# Single-residue changes in an antibody Fv designed against Msed_0897

The target was the UPF0248 protein Msed_0897 from Metallosphaera sedula.

Target sequence: MTIKDELNRILWTRRDLENYSVLIVDRFKGLVEIPFPRIERVDNTYIYLDDDTVIPIHRVMEIRMKGQVIWSRTANRR

Starting Fv, numbered sequentially along each chain: VH: EVQLVESGGGLVQPGGSLRLSCAASGFTFSDYGMNWVRQAPGKGLEWVGQIDSKVQKSTTHYAESVKGRFTISRDDSKNSLYLQMNSLKTEDTAVYYCAREHIEIDYYFEYWGQGTTVTVSS VL: DIVMTQTPLSLSVTPGQPASISCKSSQSFNEEVSYIFLNWVLQKPGQSPQRLIYEASKRDSGVPDRFSGSGSGTDFTLKISRVEAEDVGVYYCMQAAPYYTFGQGTKLEIK

Here is the predicted structure of the unmutated complex.
């Protein structure tokens, strides 16, 4: 399952978004955790946040639910 | 076919200014981050600076060696990237390349231009 | 600032023989994901640089499978299993951490 598919599944089907987060790689800050409630939408290329921040979707390393990794870019490489 | 063509290089005296251009074709220019990379004669590659895509607000970042002297800009309506170089020094002598970032692979320069030569000497 | 150190700086190889190039960064902000930022670029004689390897180990489109990349943390390696005449040039590793930084380059020549 692709990162886009997993993000959209959560955004469109879950009501408990406060339990979900994405872990983004940023070249200045390292790994940054962003709660799902901050995500307004996702397209093929970007994640759009509530403060007009736009993040390339390929920067997502993990999706977490209550702190547990439920999707990982590195695990999916195997 | 993606093409990047640099122009505007030439001979300039120390303290002078030059403006380099990079004409882009074969892709939707505004969707991509763009970079300038230079190579001094007989030396390796040195990153100069970056400008993000339109969606990422065209934010710029610079190598410390050029910060305050060089300005990167883009004109998405003309599919063009620019490098304004002021207060030029002899160590700025190099071939200057424009390079396009990959849209799906962060931190990777997918396409490179042919380069334009800047010579800074008395 | 991150310093990228390549060894060797020059390599002379008989056609058909393997080659190995090391790239070491002076620091890593996160050892588990540092490979994401690591790329290899080839500059053939008289040409512009061209893409080769991304994310430490992934070959770009059209790159022969004799090229392989590996590594993590601060230590990365590019290997060519059987060097061919078309492989001559200067190989650069590069990383964005936080600014884009190139290694010094490794010149590959045919013996």
């Amino acid at each position: 399952m692709t990162i886009k598919d997993e993000l959209n599944r959560i955004l469109w089907t879950r009501r408990d978004l406060e339990n979900y987060s994405v872990l983004i790689v940023d070249r200045f800050k390292g790994l940054v955790e962003i709660p799902f409630p901050r995500i307004e939408r996702v397209d093929n290329t970007y994640i759009y946040l509530d403060d007009d921040t736009v993040i390339p979707i390929h920067r997502v390393m993990e999706i977490r639910m209550k702190g547990q990794v439920i999707w990982s870019r590195t695990a999916n490489r195997r | 076919e993606v093409q990047l063509v640099e122009s505007g290089g030439g001979l300039v005296q120390p303290g002078g200014s030059l403006r380099l251009s990079c004409a882009a074709s074969g892709f939707t220019f505004s969707d991509y981050g763009m970079n300038w990379v230079r190579q001094a004669p007989g030396k390796g590659l040195e990153w100069v600076g970056q400008i993000d895509s339109k969606v990422q607000k065209s934010t710029t970042h610079y190598a410390e060696s050029v910060k305050g002297r060089f300005t990167i800009s883009r004109d998405d309506s003309k599919n063009s990237l620019y490098l304004q170089m002021n207060s030029l020094k002899t160590e700025d002598t190099a071939v200057y390349y424009c390079a396009r970032e990959h849209i799906e692979i962060d931190y990777y320069f997918e396409y490179w231009g042919q380069g334009t030569t800047v010579t800074v000497s008395s | 600032d991150i310093v990228m150190t390549q060894t060797p700086l020059s390599l002379s190889v008989t056609p058909g023989q393997p080659a190995s190039i090391s790239c070491k960064s002076s620091q890593s902000f996160n050892e588990e994901v540092s490979y994401i930022f690591l790329n290899w670029v080839l500059q053939k004689p008289g040409q512009s640089p061209q893409r080769l390897i991304y994310e430490a180990s992934k070959r770009d489109s059209g790159v022969p499978d004799r090229f392989s990349g590996s590594g993590s943390g601060t230590d990365f390696t590019l290997k060519i299993s059987r060097v061919e005449a078309e492989d001559v040039g200067v190989y650069y590793c590069m990383q964005a951490a936080p600014y884009y930084t190139f290694g010094q380059g490794t010149k590959l020549e045919i013996k």

All structures and binding outcomes were computed predictions, not measurements.

## Trial 1: VH Glu104→Leu

VH Glu104→Leu in CDR-H3 left predicted binding about the same and was not kept. Glutamate had rested against target His58, whereas leucine only grazed target Pro56 and Arg59. VH Ile105 took over the histidine contact, possibly compensating.

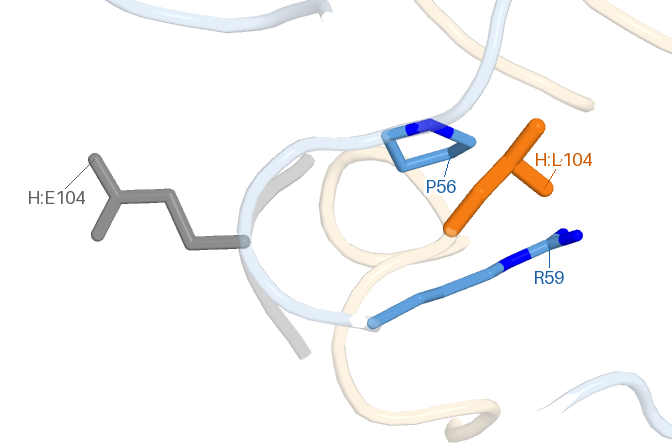
VH Glu104→Leu near target Pro56 and Arg59, with the old binder overlaid on the new pose (old side chain gray, new orange, target blue). The close-ups each come from a single predicted structure, whose polar contacts are dashed; only those that persist from model to model count as bonds in the text.

## Trial 2: VL Phe29→Tyr

VL Phe29→Tyr in CDR-L1 ranked level with the parent sequence, which was retained. Phenylalanine had touched target Gly30; tyrosine added packing and hydrogen bonds along the target backbone from Asp26 to Gly30. Packing lost elsewhere, at target Arg27 and Leu31, may have offset this.

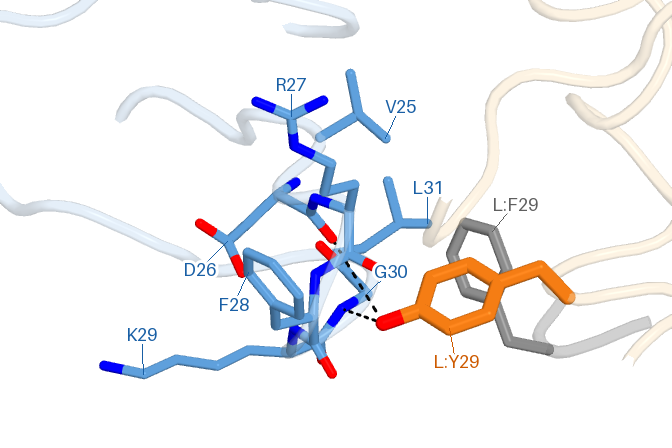
VL Phe29→Tyr beside target Val25 through Leu31.

## Trial 3: VL Tyr100→Ile

In CDR-L3, VL Tyr100→Ile had no clear predicted effect and was dropped. Isoleucine, lacking a hydroxyl, replaced a hydrogen bond to target Arg27 with packing against it, apparently an even exchange.

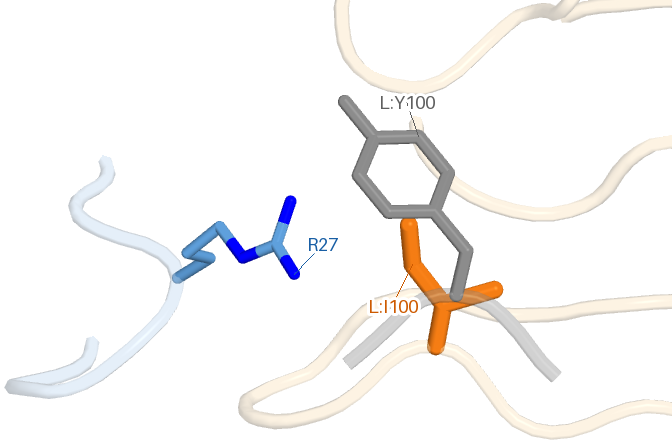
VL Tyr100→Ile beside target Arg27.

## Trial 4: VH Asp106→Pro

VH Asp106→Pro in CDR-H3 ranked about the same and was not adopted. The salt bridge to target Arg59 gave way to glancing contacts with target His58, Arg59, Met61 and Arg73. New hydrogen bonds elsewhere, including one from the VH Glu104 backbone to target Arg73, may have balanced the loss.

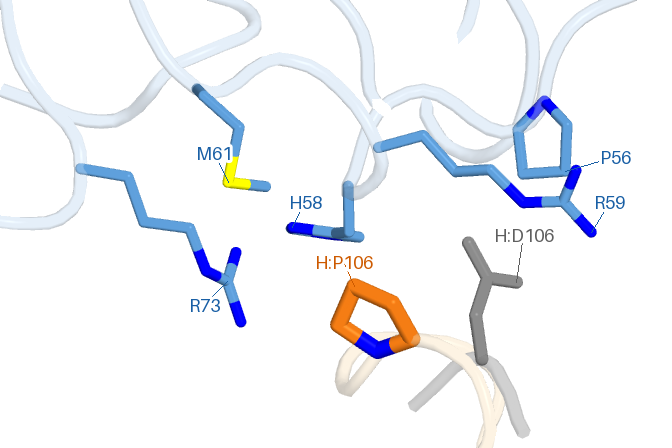
VH Asp106→Pro among target His58, Arg59, Met61 and Arg73.

## Trial 5: VL Tyr100→Thr

VL Tyr100→Thr was predicted to improve binding slightly and entered the parent sequence. Threonine gave up tyrosine's hydrogen bond and scarcely reached target Arg27, while VL Ala97 came to lie against that arginine. Since isoleucine had been neutral, a side chain both small and polar may have suited this charged neighbor better.

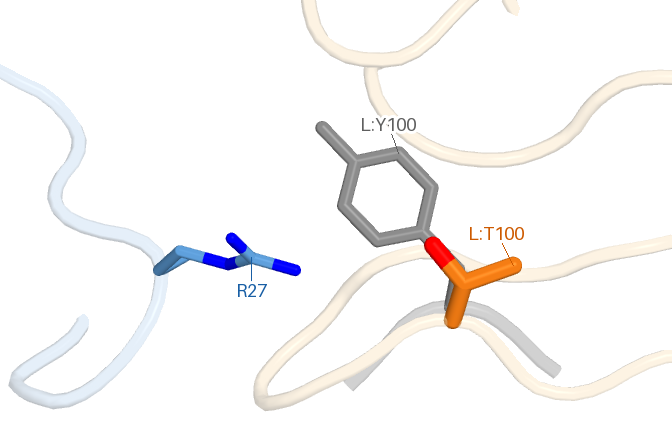
VL Tyr100→Thr beside target Arg27.

## Trial 6: VL Asn30→Trp

With VL Asn30→Trp in CDR-L1, predicted binding was essentially unchanged, and the parent sequence stood. Asparagine had contacted target Leu31; tryptophan lay along target Arg27 to Gly30 and hydrogen-bonded to the target Asp26 backbone. VL Phe29 lost its contact with target Gly30, suggesting that one aromatic ring merely replaced another.

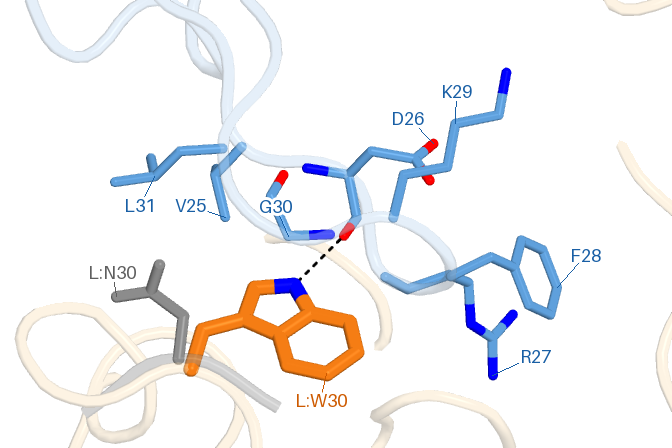
VL Asn30→Trp beside target Val25 through Leu31.

## Trial 7: VL Asn30→Tyr

VL Asn30→Tyr ranked alongside the parent sequence and was set aside. It exchanged contact with target Leu31 for packing at target Gly30 and a hydrogen bond to the target Arg27 backbone. VL Phe29 again lost its contact, so interactions seemed simply to have been redistributed.

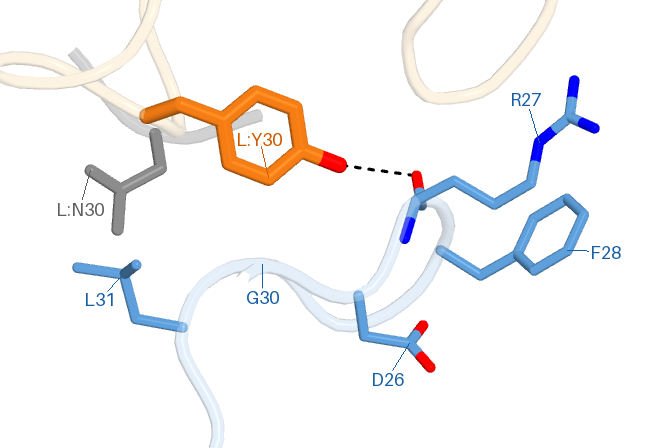
VL Asn30→Tyr near target Arg27, Gly30 and Leu31.

## Trial 8: VH Gln56→Pro

By the model, VH Gln56→Pro in CDR-H2 probably impaired binding, and it was rejected. Glutamine had lain against target Tyr46, whereas proline met target Val54. A short, rigid residue may have been less able to cover the aromatic ring on this target strand.

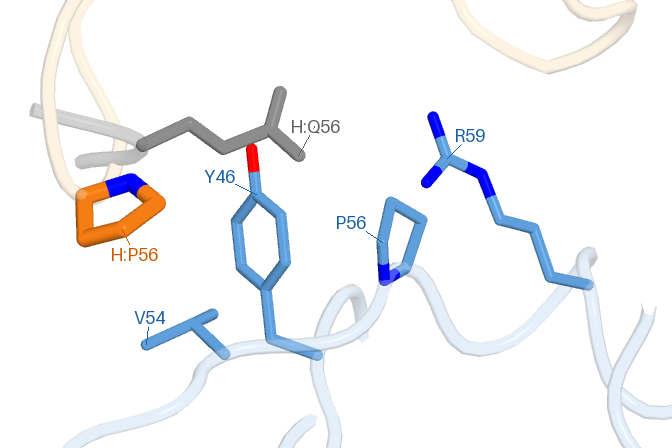
VH Gln56→Pro near target Tyr46, Val54 and Pro56.

## Trial 9: VL Pro98→Ser

The Fv with VL Pro98→Ser in CDR-L3 was predicted to bind more tightly and became the parent sequence. Proline had contacted target Phe28 and made a backbone hydrogen bond to target Arg27; serine only brushed the arginine.

The pose shifted, however. VH Asp52 formed a salt bridge with target Arg27, VH Ser53 regained a hydrogen bond to target Tyr46, and VH Val55 reached target Tyr48, although other VH contacts with target Arg27 and Arg59 lapsed. The benefit plausibly came from a less constrained loop letting the Fv settle differently.

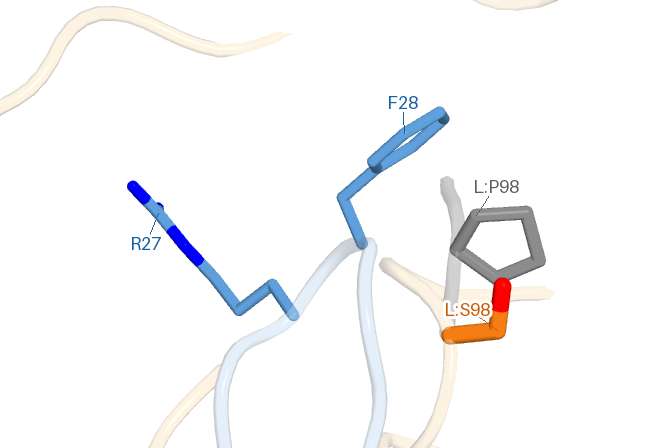
VL Pro98→Ser near target Arg27 and Phe28.

## Trial 10: VL Tyr99→Gln

VL Tyr99→Gln in CDR-L3 ranked worse and was discarded. Glutamine still touched target Phe28 and added a main-chain hydrogen bond with target Arg27, but the recently gained VH Asp52 salt bridge and VH Val55 contact disappeared. An aromatic partner for target Phe28 may have supported the pose better than a flexible amide.

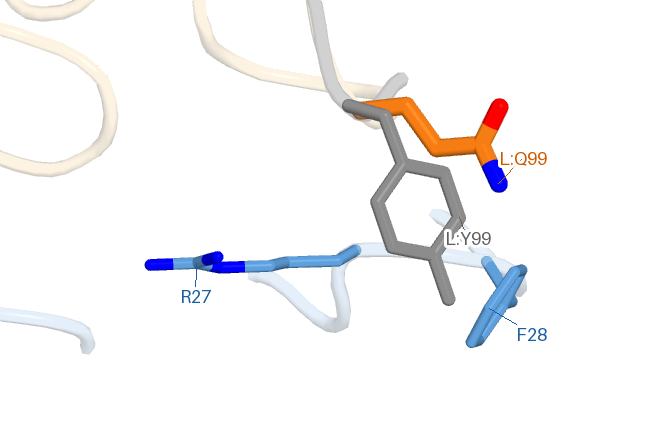
VL Tyr99→Gln near target Arg27 and Phe28.

## Trial 11: VH Gln56→Asp

VH Gln56→Asp made the Fv far less likely to bind, by the model, and was rejected. Glutamine had packed against target Tyr46 and Pro56, but the variant could not be placed reliably. Aspartate, short like proline and also charged, was perhaps poorly suited to covering these rings.

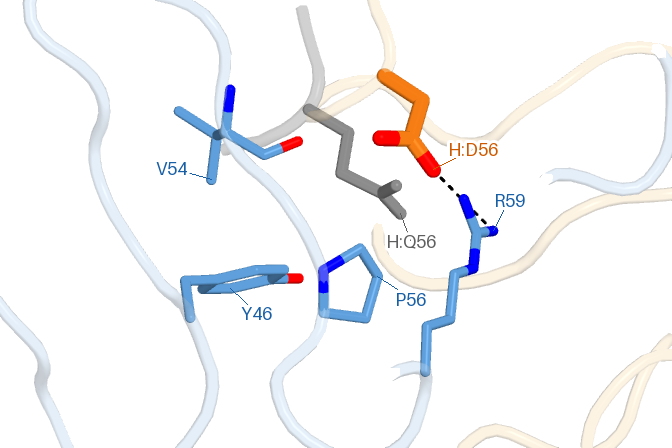
VH Gln56→Asp with target Tyr46, Val54 and Pro56.

## Trial 12: VL Tyr35→Arg

Much weaker binding was predicted for VL Tyr35→Arg in CDR-L1, so tyrosine stayed. It had rested against target Thr74 and Arg77. No dependable pose emerged for the variant, leaving repulsion between the new positive charge and target Arg77 as only a possible explanation.

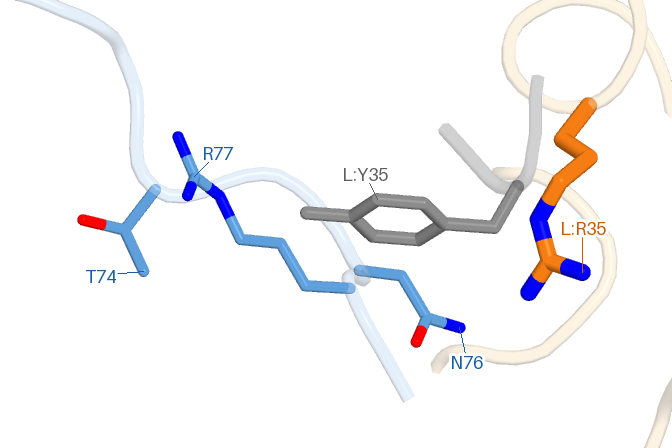
VL Tyr35→Arg with target Thr74, Asn76 and Arg77.

## Trial 13: VL Ser98→Asp

VL Ser98→Asp ranked far worse and was not kept. Serine had lightly touched target Arg27, and the variant's placement was too uncertain to assign contacts. Removing proline was evidently not sufficient here; a carboxylate may have been costly to bury, even near an arginine.

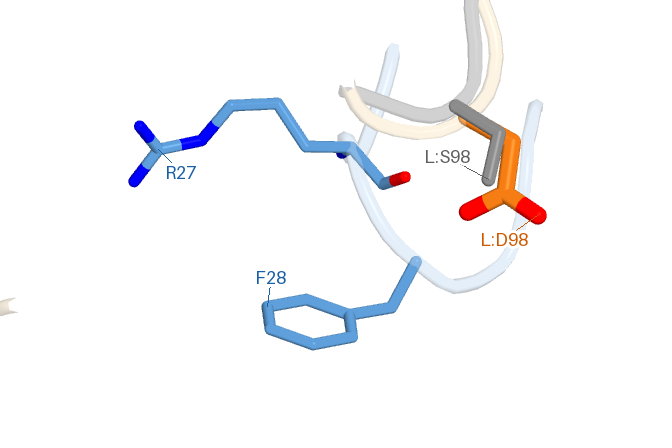
VL Ser98→Asp with target Arg27 and Phe28.

## Trial 14: VH Asp106→Pro

VH Asp106→Pro, now in a parent sequence containing VL Ser98 and VL Thr100, was predicted to improve binding and was carried forward. Aspartate's hydrogen bond to target His58 and salt bridge to target Arg59 were replaced by packing against target Arg59 and Arg73. VH Asn35 hydrogen-bonded to target Arg27, which lost its salt bridge with VH Asp52, and VH Trp47 and VH Gln50 met target Phe28.

The same change had been neutral in trial 4. The intervening VL changes may have positioned CDR-H3 so that the rigid ring could sit closely against the arginines.

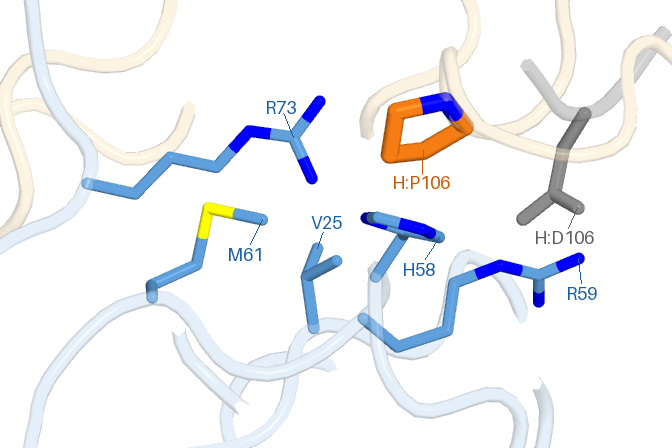
VH Asp106→Pro among target His58, Arg59, Met61 and Arg73.

## Trial 15: VL Glu32→Tyr

VL Glu32→Tyr in CDR-L1 made little predicted difference and was dropped. Both side chains lay against target Leu31, suggesting that this contact depended on neither a charge nor a ring.

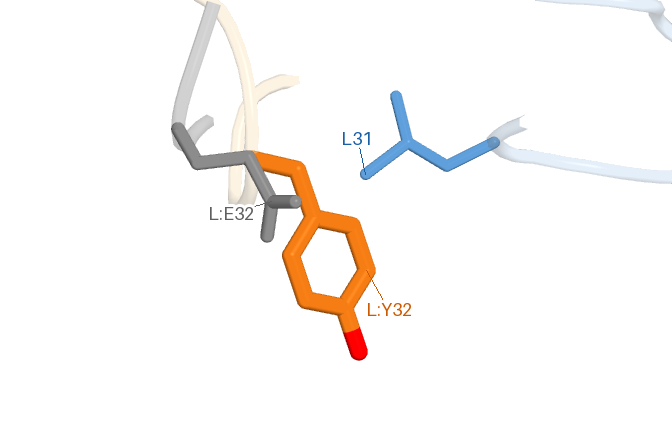
VL Glu32→Tyr beside target Leu31.

## Trial 16: VL Ile36→Leu

VL Ile36→Leu in CDR-L1 was predicted to impair binding greatly and was rejected. Isoleucine had made no consistent contact, whereas leucine reached target Met61, Arg73 and Thr74. Meanwhile, VH Glu101 lost its salt bridge to target Arg59, and VH Glu104 lost its hold on target His58 and Arg73. The altered branching may have created local packing at the expense of CDR-H3.

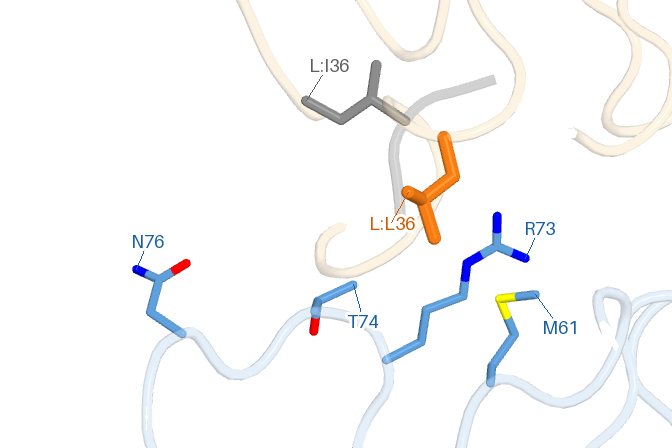
VL Ile36→Leu near target Met61, Arg73 and Thr74.

## Trial 17: VH Glu104→Lys

The charge reversal VH Glu104→Lys ranked about the same and was not adopted. Lysine preserved both the packing against target His58 and the backbone hydrogen bond to target Arg73. Together with the earlier leucine result, this suggested that charge mattered little here.

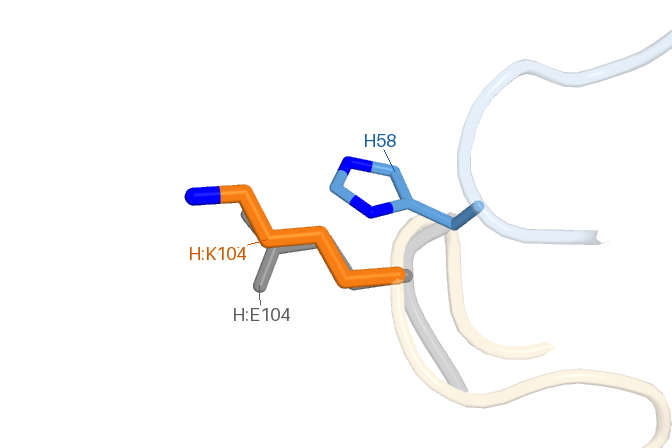
VH Glu104→Lys beside target His58.

## Trial 18: VL Ala97→Gln

Predicted binding held steady with VL Ala97→Gln in CDR-L3, and the parent sequence was retained. Both residues only skimmed target Asp26 and Arg27. VH Pro106 lost its packing against target Arg59 and Arg73, and the contacts did not explain why this carried no penalty.

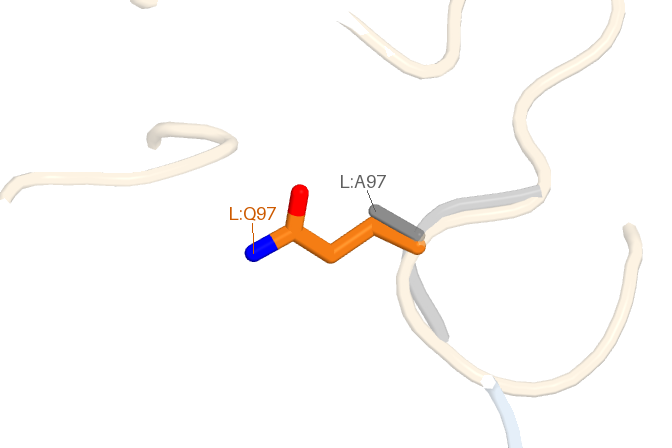
VL Ala97→Gln, with no target residue close enough to be drawn.

## The final design and what the predictions favored

The best design combined VL Tyr100→Thr, VL Pro98→Ser and VH Asp106→Pro. It ranked far better than the starting Fv, and its interface was modelled with moderate confidence.

Final sequence: VH: EVQLVESGGGLVQPGGSLRLSCAASGFTFSDYGMNWVRQAPGKGLEWVGQIDSKVQKSTTHYAESVKGRFTISRDDSKNSLYLQMNSLKTEDTAVYYCAREHIEIPYYFEYWGQGTTVTVSS VL: DIVMTQTPLSLSVTPGQPASISCKSSQSFNEEVSYIFLNWVLQKPGQSPQRLIYEASKRDSGVPDRFSGSGSGTDFTLKISRVEAEDVGVYYCMQAASYTTFGQGTKLEIK

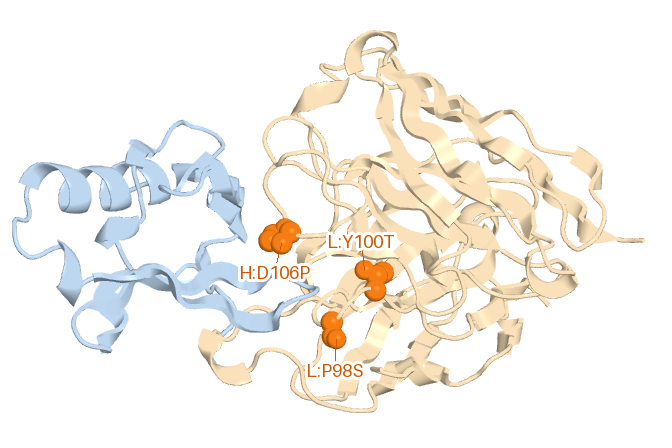
The final complex, with the target pale blue, the binder pale orange and the changed side chains as orange spheres.

The modelled interface centered on target loop residues Arg27 and Phe28. The arginine took hydrogen bonds from VH Asn35 and VL Thr100, while VH Glu101 and VH Tyr107 engaged both it and target Arg59. Target Phe28 lay against VH Trp47, VH Gln50, VH His61 and VL Tyr99. Elsewhere, VH Ser53, VH Val55 and VH Gln56 covered the surface around target Tyr46, and VL Val33, VL Tyr35 and VL Phe37 met a nonpolar patch including target Val25, Leu31 and Met61.

The predictions favored small, uncharged polar residues at VL 98 and VL 100 and, with those present, proline at VH 106. They also favored keeping tyrosine at VL 35 and VL 99, glutamine at VH 56 and isoleucine at VL 36. They weighed most heavily against aspartate at VH 56 or VL 98, arginine at VL 35 and leucine at VL 36. New aromatic side chains at VL 29, VL 30 and VL 32 brought no predicted gain, suggesting that the fit of the whole Fv mattered more than extra local contacts.